Side-chain replacements in a nanobody modelled against RsfS

The starting design was a 123-residue nanobody that sat across the strands of the bacterial ribosomal silencing factor RsfS and reached the neighbouring loops and a helix. All structures and outcomes described here were computed, by predicting each complex and assessing its interface, and none was measured.

Target sequence: MNVEEKAKRCAELAGDYKAEQIVLLNVQGLCSYADYFVICSGRSTRQVQGIADHIEQEMKKHGIRPLGVEGLREGHWVLMDYDDVIVHIFYEPIREIYDLEGLWIDAKTEYLSTVQG

Starting design: EVQLVESGGGLVQPGGSLRLSCAASGFPFRIATLSWVRQAPGKGLEWVATINFDGSETDYVDSVQGRFTISRDNAKKSLYLQMNSLRAEDTAVYYCAREIPFGPAGSGLYDKRGQGTLVTVSS

Backbone model:
Amino acid sequence: MNVEEKAKRCAELAGDYKAEQIVLLNVQGLCSYADYFVICSGRSTRQVQGIADHIEQEMKKHGIRPLGVEGLREGHWVLMDYDDVIVHIFYEPIREIYDLEGLWIDAKTEYLSTVQG
Amino acid sequence: EVQLVESGGGLVQPGGSLRLSCAASGFPFRIATLSWVRQAPGKGLEWVATINFDGSETDYVDSVQGRFTISRDNAKKSLYLQMNSLRAEDTAVYYCAREIPFGPAGSGLYDKRGQGTLVTVSS
């Protein structure tokens, strides 16, 4: 599974668990520790936790485990480090604090699309 | 739980040196962009230095350039600030801070910081 397929798979799994505002960012050349960010939101902290658990369980079936996970206990913002792909799952009000589109320059924000829509 | 714990502050004479340390836990240290920020008495926070995830890029505020050195040890999950040729204006509480991990390095947005360690430069 190449890095783009891995990122799209994480986004697809987030959508399976009803994540909203699913965005893939190609950060190759802009970020030195990863190639893709997958960013999505849940409507509740329990849904955020559920999205993260679903991704982890399904990726494990392909032999892919995260190098680290942050924030799962609280469900406010879960970070899953899949090495070249970083998954960020926000409780919706926490995501609204940040201007995510403004944090990355125009050329890379053009890859802001939902896998589901 | 994300934790950043600073240490190494103290009282030092002008021209002296101190080495600050920051022990990190509870997050993927390998991907973190880390900074030292400081707050002088009665003033706001001032950015001091930033180091990228592997230490290959560093940046400093002009007033400390050439006197301070930021470094990190990813195996020990630790961040350091070597402070040489200290001046009275360097007196401040120094904080170890993590930049938000979903933005580009140098964003200036911090989501975590420690309790701080006091550096006093005085005769």

Residues are numbered sequentially along each chain, without an antibody numbering scheme. The binder's CDR3 loop placed F102 among target W77, H88, F90, Y98, L100 and L103. CDR1 lay over target L79 and paired its R30 with target D81 and D83, while CDR2 met target S32 and Y33. Binder V2, F27 and R98 gathered around target E70. Each design was made from the best one so far, called the parent, and compared with it.

1. P to S at position 104 replaced a CDR3 proline that rested against target L103 and W104. The design scored below the parent and was set aside. It could not be placed reliably on the target, but serine may have given up both the ring's nonpolar surface and its restraint on the loop.

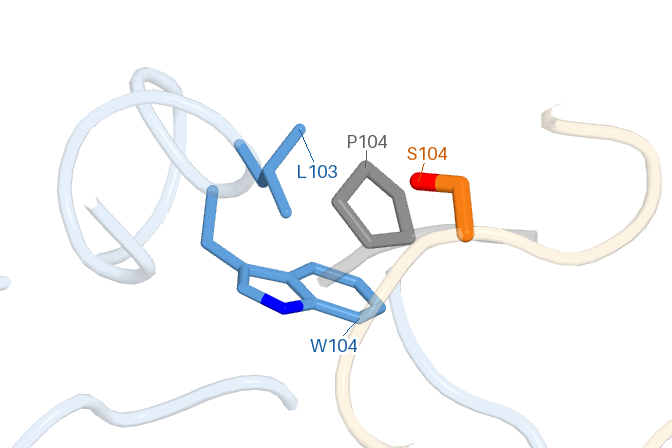
P to S at position 104 beside target L103 and W104, with the old side chain in gray, the new one in orange and target residues in blue. The close-ups each come from a single predicted structure, whose polar contacts are dashed; the text counts only contacts that most of the models share.

2. L to I at position 109 altered a CDR3 residue that only grazed target L103. The design scored about level with the parent, which was retained. Isoleucine stayed just as peripheral, although binder I100 lost its contact with target L103. A position at the margin could apparently accommodate either isomer.

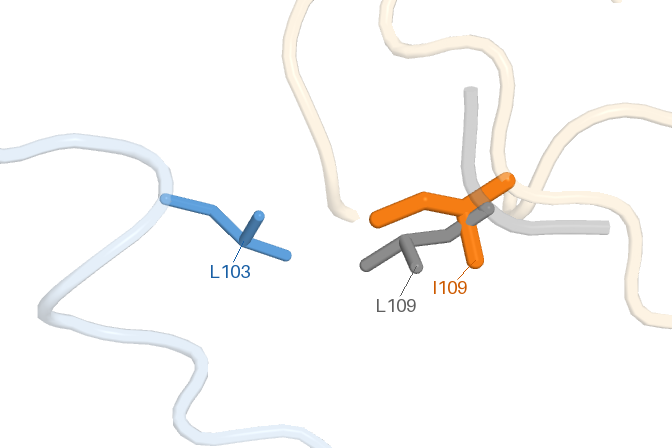
L to I at position 109, near target L103.

3. R to Y at position 30 was combined with I to L at position 100. The arginine had touched target L67 and formed salt bridges with target D81 and D83, and the isoleucine had met target L103. The calculation disfavored the pair, which was dropped. No dependable binding arrangement emerged. Removing a positive charge beside two aspartates was a plausible cause, though neither replacement was tested alone.

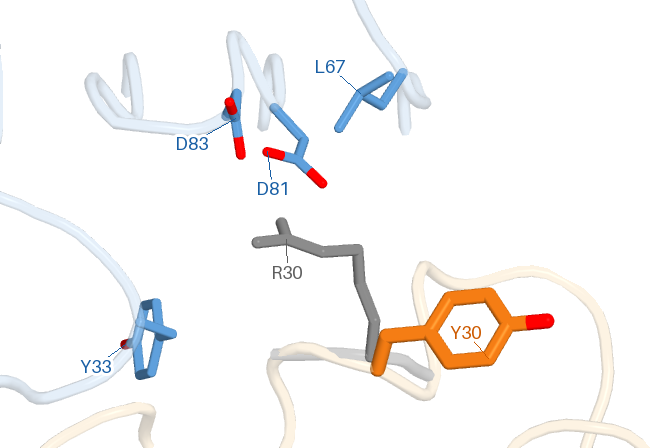
R to Y at position 30, overlaid on the parent's pose, with target Y33, L67, D81 and D83.

4. F to L at position 27 exchanged a CDR1 ring that lay against target E70 for a smaller aliphatic group. The design was predicted to bind more tightly and became the parent. Leucine made only glancing contact with target E70, so the contacts did not explain the gain. It may have let CDR1 settle more comfortably.

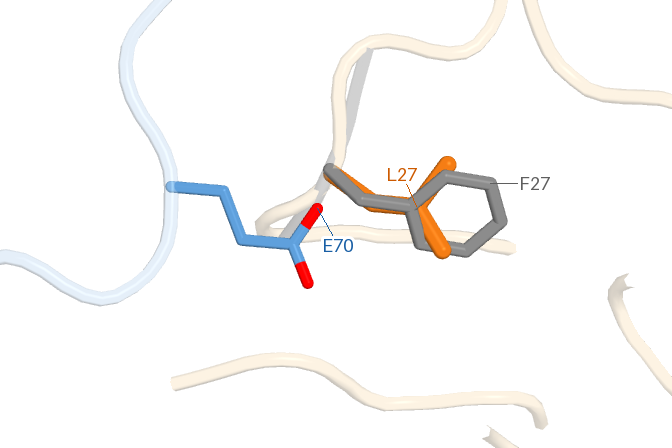
F to L at position 27, next to target E70.

5. D to K at position 111 reversed the charge of a CDR3 residue that touched target W77 and lay near the likewise negative target E70. The design scored below the parent and was not kept. Lysine formed a salt bridge with target E70, and CDR1 gained contacts, but binder F102 lost target Y98 and L103, and binder P104 lost target W104. The new charge pair seemed to come at the expense of the fit at the CDR3 tip.

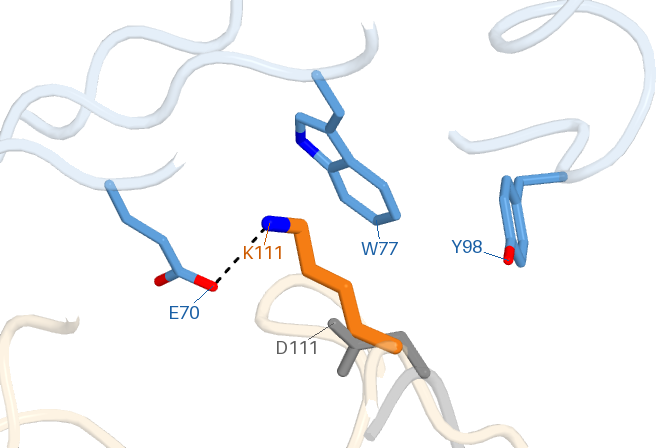
D to K at position 111, with target E70, W77 and Y98.

6. F to I at position 102 was made together with G to L at position 103. The phenylalanine had occupied the largely nonpolar patch around target W77 and F90, while the glycine had scarcely reached target F37, L103 and W104. The calculation favored this design, and both replacements were carried forward. Binder I102 gained target I39, gave up target Y98 and L103, and preserved the backbone hydrogen bond to target W104. The new leucine covered target L103. Two aliphatic residues may have fitted this surface better than one ring, although their contributions could not be separated.

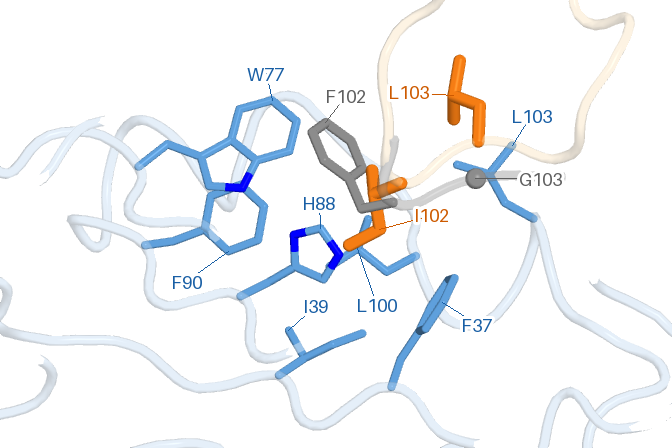
F to I at position 102 and G to L at position 103, among target F37, I39, W77, H88, F90, L100 and L103.

7. G to K at position 26 accompanied P to L at position 101. The glycine had lain at the fringe of target E70, and the proline had contacted target W77 and L79 while hydrogen bonding through the backbone to target Y33. Predicted binding was weaker, and the parent stood. Binder K26 remained marginal, whereas L101 kept the hydrogen bond but lost target W77, and binder I102 lost target I39 and F90. This suggested a displaced CDR3, without excluding an effect of the lysine.

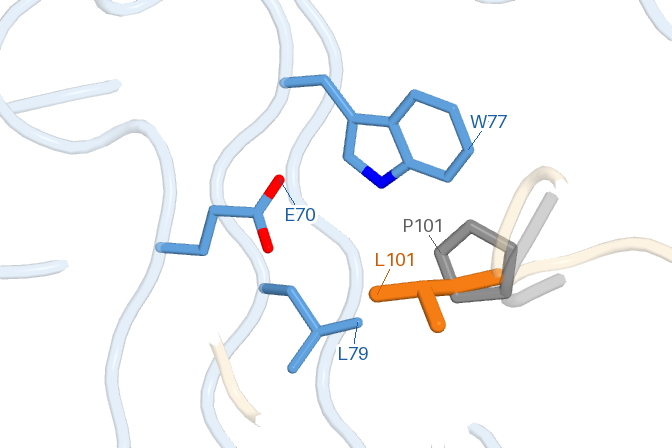
P to L at position 101, with target E70, W77 and L79.

8. P to I at position 104 put a branched side chain where proline leaned on target W104. The design was disfavored by the calculation and discarded. Isoleucine touched both target L103 and W104, so lost contact was not the explanation. Proline's constraint on the backbone probably mattered more than added nonpolar surface.

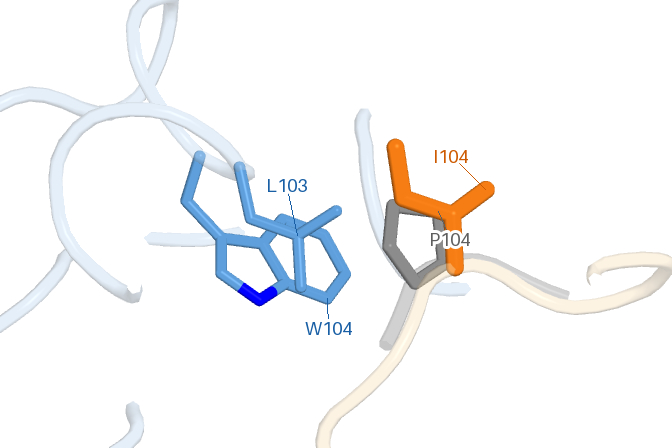
P to I at position 104, beside target L103 and W104.

9. R to P at position 98 was paired with L to I at position 103. The arginine had formed a salt bridge with target E70, and the leucine had rested on target L103. The design scored far below the parent and went no further. Its position on the target was uncertain. Proline could not supply the salt bridge and may have distorted the base of CDR3, but the isoleucine could also have contributed.

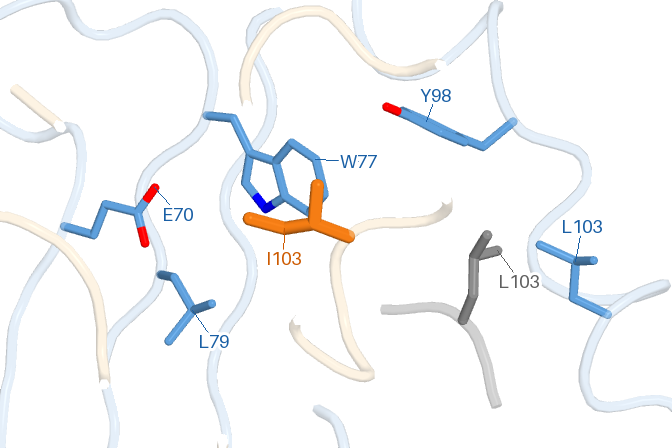
L to I at position 103, overlaid on the parent's pose, with target E70, W77, L79, Y98 and L103.

10. P to V at position 28 and I to F at position 31 both altered CDR1. The proline had touched target E70 and L79, and the isoleucine target Y33, L79 and I86. Predicted binding was essentially unchanged, so the parent remained. Valine made a backbone hydrogen bond to target E70 and met target G68, V69 and L79, while phenylalanine added target D81. Binder R30, however, lost its salt bridge with target D83, and the gains and losses may have cancelled.

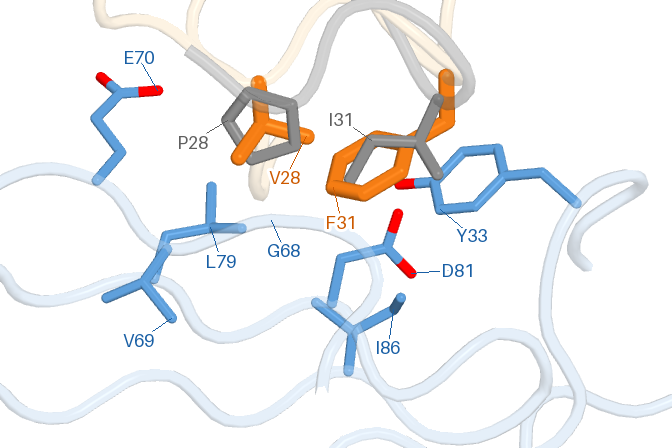
P to V at position 28 and I to F at position 31, with target Y33, G68, V69, E70, L79, D81 and I86.

11. D to G at position 111 removed the carboxylate that sat close to that of target E70. The calculation strongly disfavored the design, and aspartate was retained. The prediction gave no trustworthy placement from which to read contacts. Since lysine had also scored lower, the aspartate probably helped to organize CDR3, a role that outweighed any repulsion from the target.

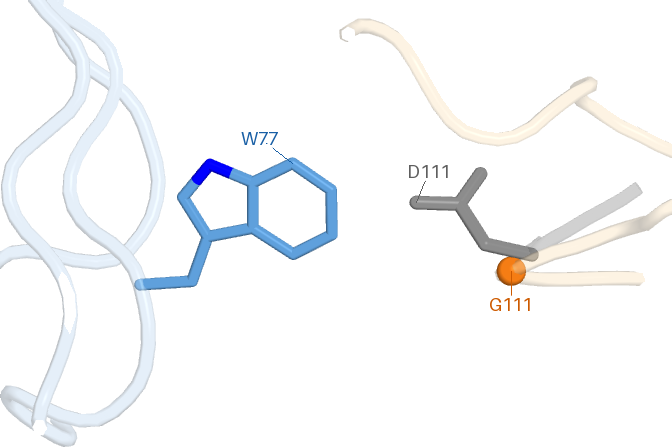
D to G at position 111, near target W77.

12. P to V at position 104 exchanged the proline lying against target W104 for a nonpolar residue of similar size. The design was predicted to bind much more weakly and was dropped. Valine still touched target W104, so the contacts left the large decline unexplained. As with serine and isoleucine, the loss of a loop shape set by proline was a reasonable inference.

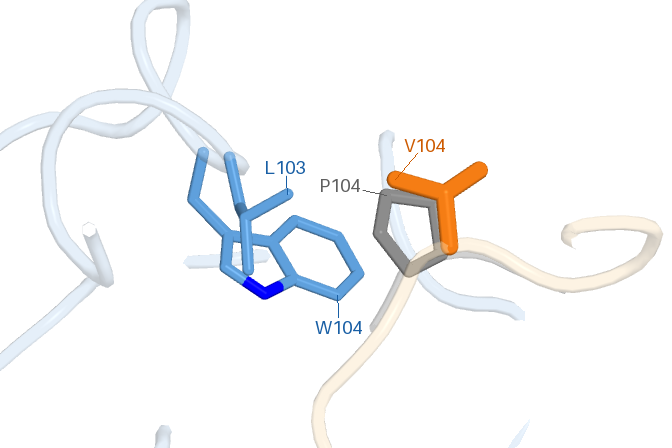
P to V at position 104, beside target L103 and W104.

13. P to A at position 28 replaced the CDR1 ring that contacted target E70 and L79. This design scored above the parent and took its place. Alanine kept the contact with target L79 and formed a backbone hydrogen bond to target E70, plausibly through the amide hydrogen that proline lacks. Valine had made such a bond without a net gain, perhaps because its bulk or the accompanying binder F31 offset the benefit.

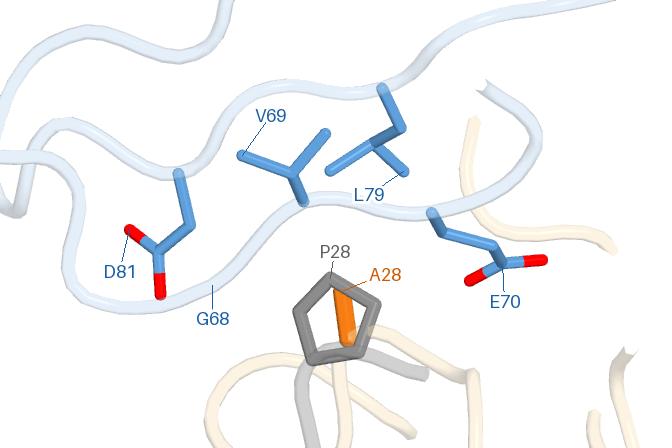
P to A at position 28, with target G68, V69, E70, L79 and D81.

14. I to Y at position 102 was combined with P to Q at position 104. The isoleucine had nestled among target I39, W77, H88, F90 and L100, and the proline against target W104. The design scored far below the parent, and neither replacement was kept. Tyrosine reached target Y98 and L103 but lost I39, glutamine stayed against target W104, and binder A28 lost target L79. Earlier replacements of this proline had been costly by themselves, so the tyrosine's share was unclear.

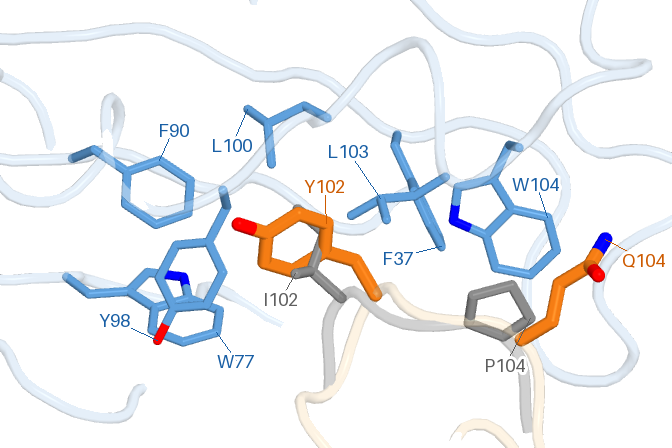
I to Y at position 102 and P to Q at position 104, with target F37, W77, F90, Y98, L100, L103 and W104.

15. I to R at position 100 came with I to F at position 102. The first isoleucine had touched target W77 and Y98, and the second the patch containing target I39 and F90. Predicted binding was far weaker, leaving the parent in place. Arginine kept only target Y98, and phenylalanine missed target I39 and F90. The backbone hydrogen bonds to target Y33 and W104 disappeared, as did the salt bridge to target D83. Because phenylalanine had coexisted with these bonds in the starting design, the disruption may have reflected the new charge or crowding within the altered loop.

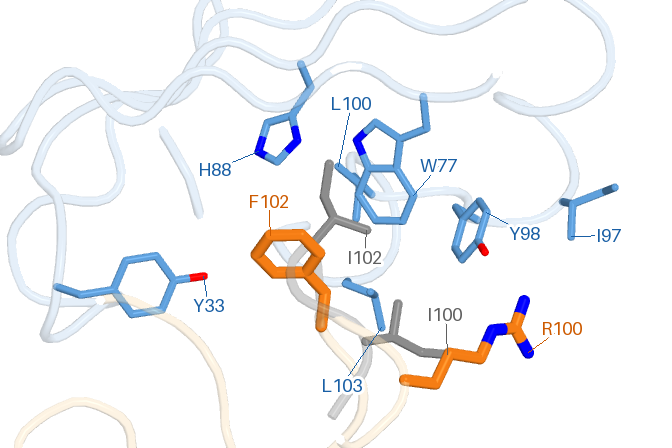
I to R at position 100 and I to F at position 102, with target Y33, W77, H88, I97, Y98, L100 and L103.

16. F to H at position 53 was joined by I to L at position 102. The CDR2 phenylalanine had lain against target S32 and Y33, and the isoleucine's contacts had included target I39. The calculation disfavored the design, and it was not adopted. Histidine kept both contacts and added a hydrogen bond to target S32, leucine traded target I39 for F37, and binder E1 approached the like charge of target E74. Either the cost of shielding a polar ring from water or the altered branching at position 102 could have been responsible.

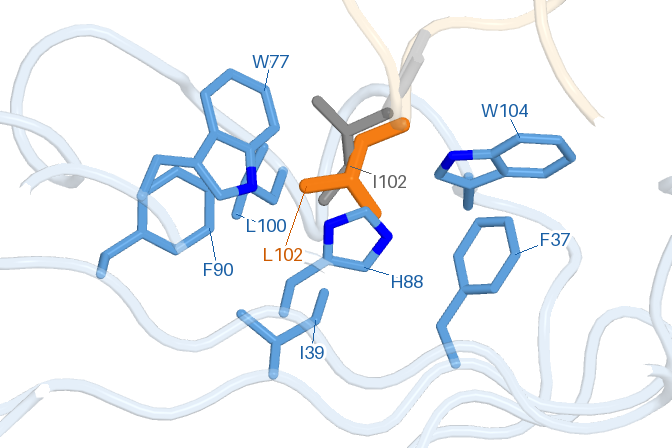
I to L at position 102, among target F37, I39, W77, H88, F90, L100 and W104.

The best design overall was design 13, which carried F to L at position 27, P to A at position 28, F to I at position 102 and G to L at position 103. It scored far above the starting design, and its interface was predicted with confidence.

Final design: EVQLVESGGGLVQPGGSLRLSCAASGLAFRIATLSWVRQAPGKGLEWVATINFDGSETDYVDSVQGRFTISRDNAKKSLYLQMNSLRAEDTAVYYCAREIPILPAGSGLYDKRGQGTLVTVSS

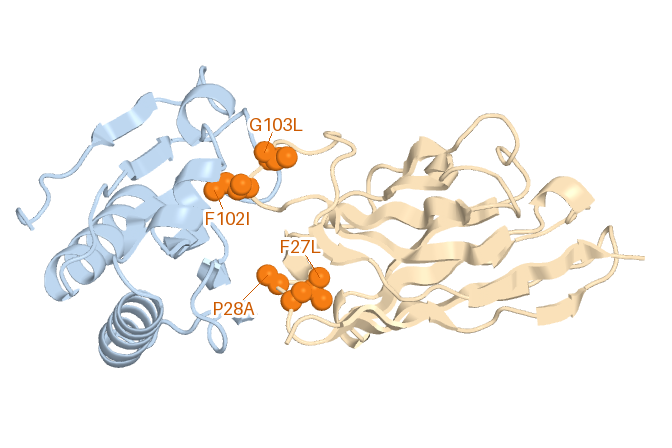
The whole final complex, with the target in pale blue, the binder in pale orange and the side chains that differ from the start as orange spheres.

Taken together, the predictions favored a nonpolar, conformationally restrained CDR3 over the target surface around I39, W77, F90 and L103. Binder positions 100 to 104 carried this contact, with isoleucine at 100, proline at 101, the aliphatic pair I102 and L103, and proline at 104. In CDR1 they favored leucine at 27 and, at 28, a small residue whose backbone could hydrogen bond to target E70. The best design also retained arginines at 30 and 98 opposite the target's carboxylates, and nonpolar residues at 31 and 53 against target Y33, although these positions were varied only alongside others.

The predictions argued most directly against replacing binder P104 or D111, even when the new residue added a contact or a salt bridge. They also disfavored combinations that removed either arginine or the proline at 101, put a charge at 100, or exchanged the isoleucine at 102 for leucine or an aromatic ring.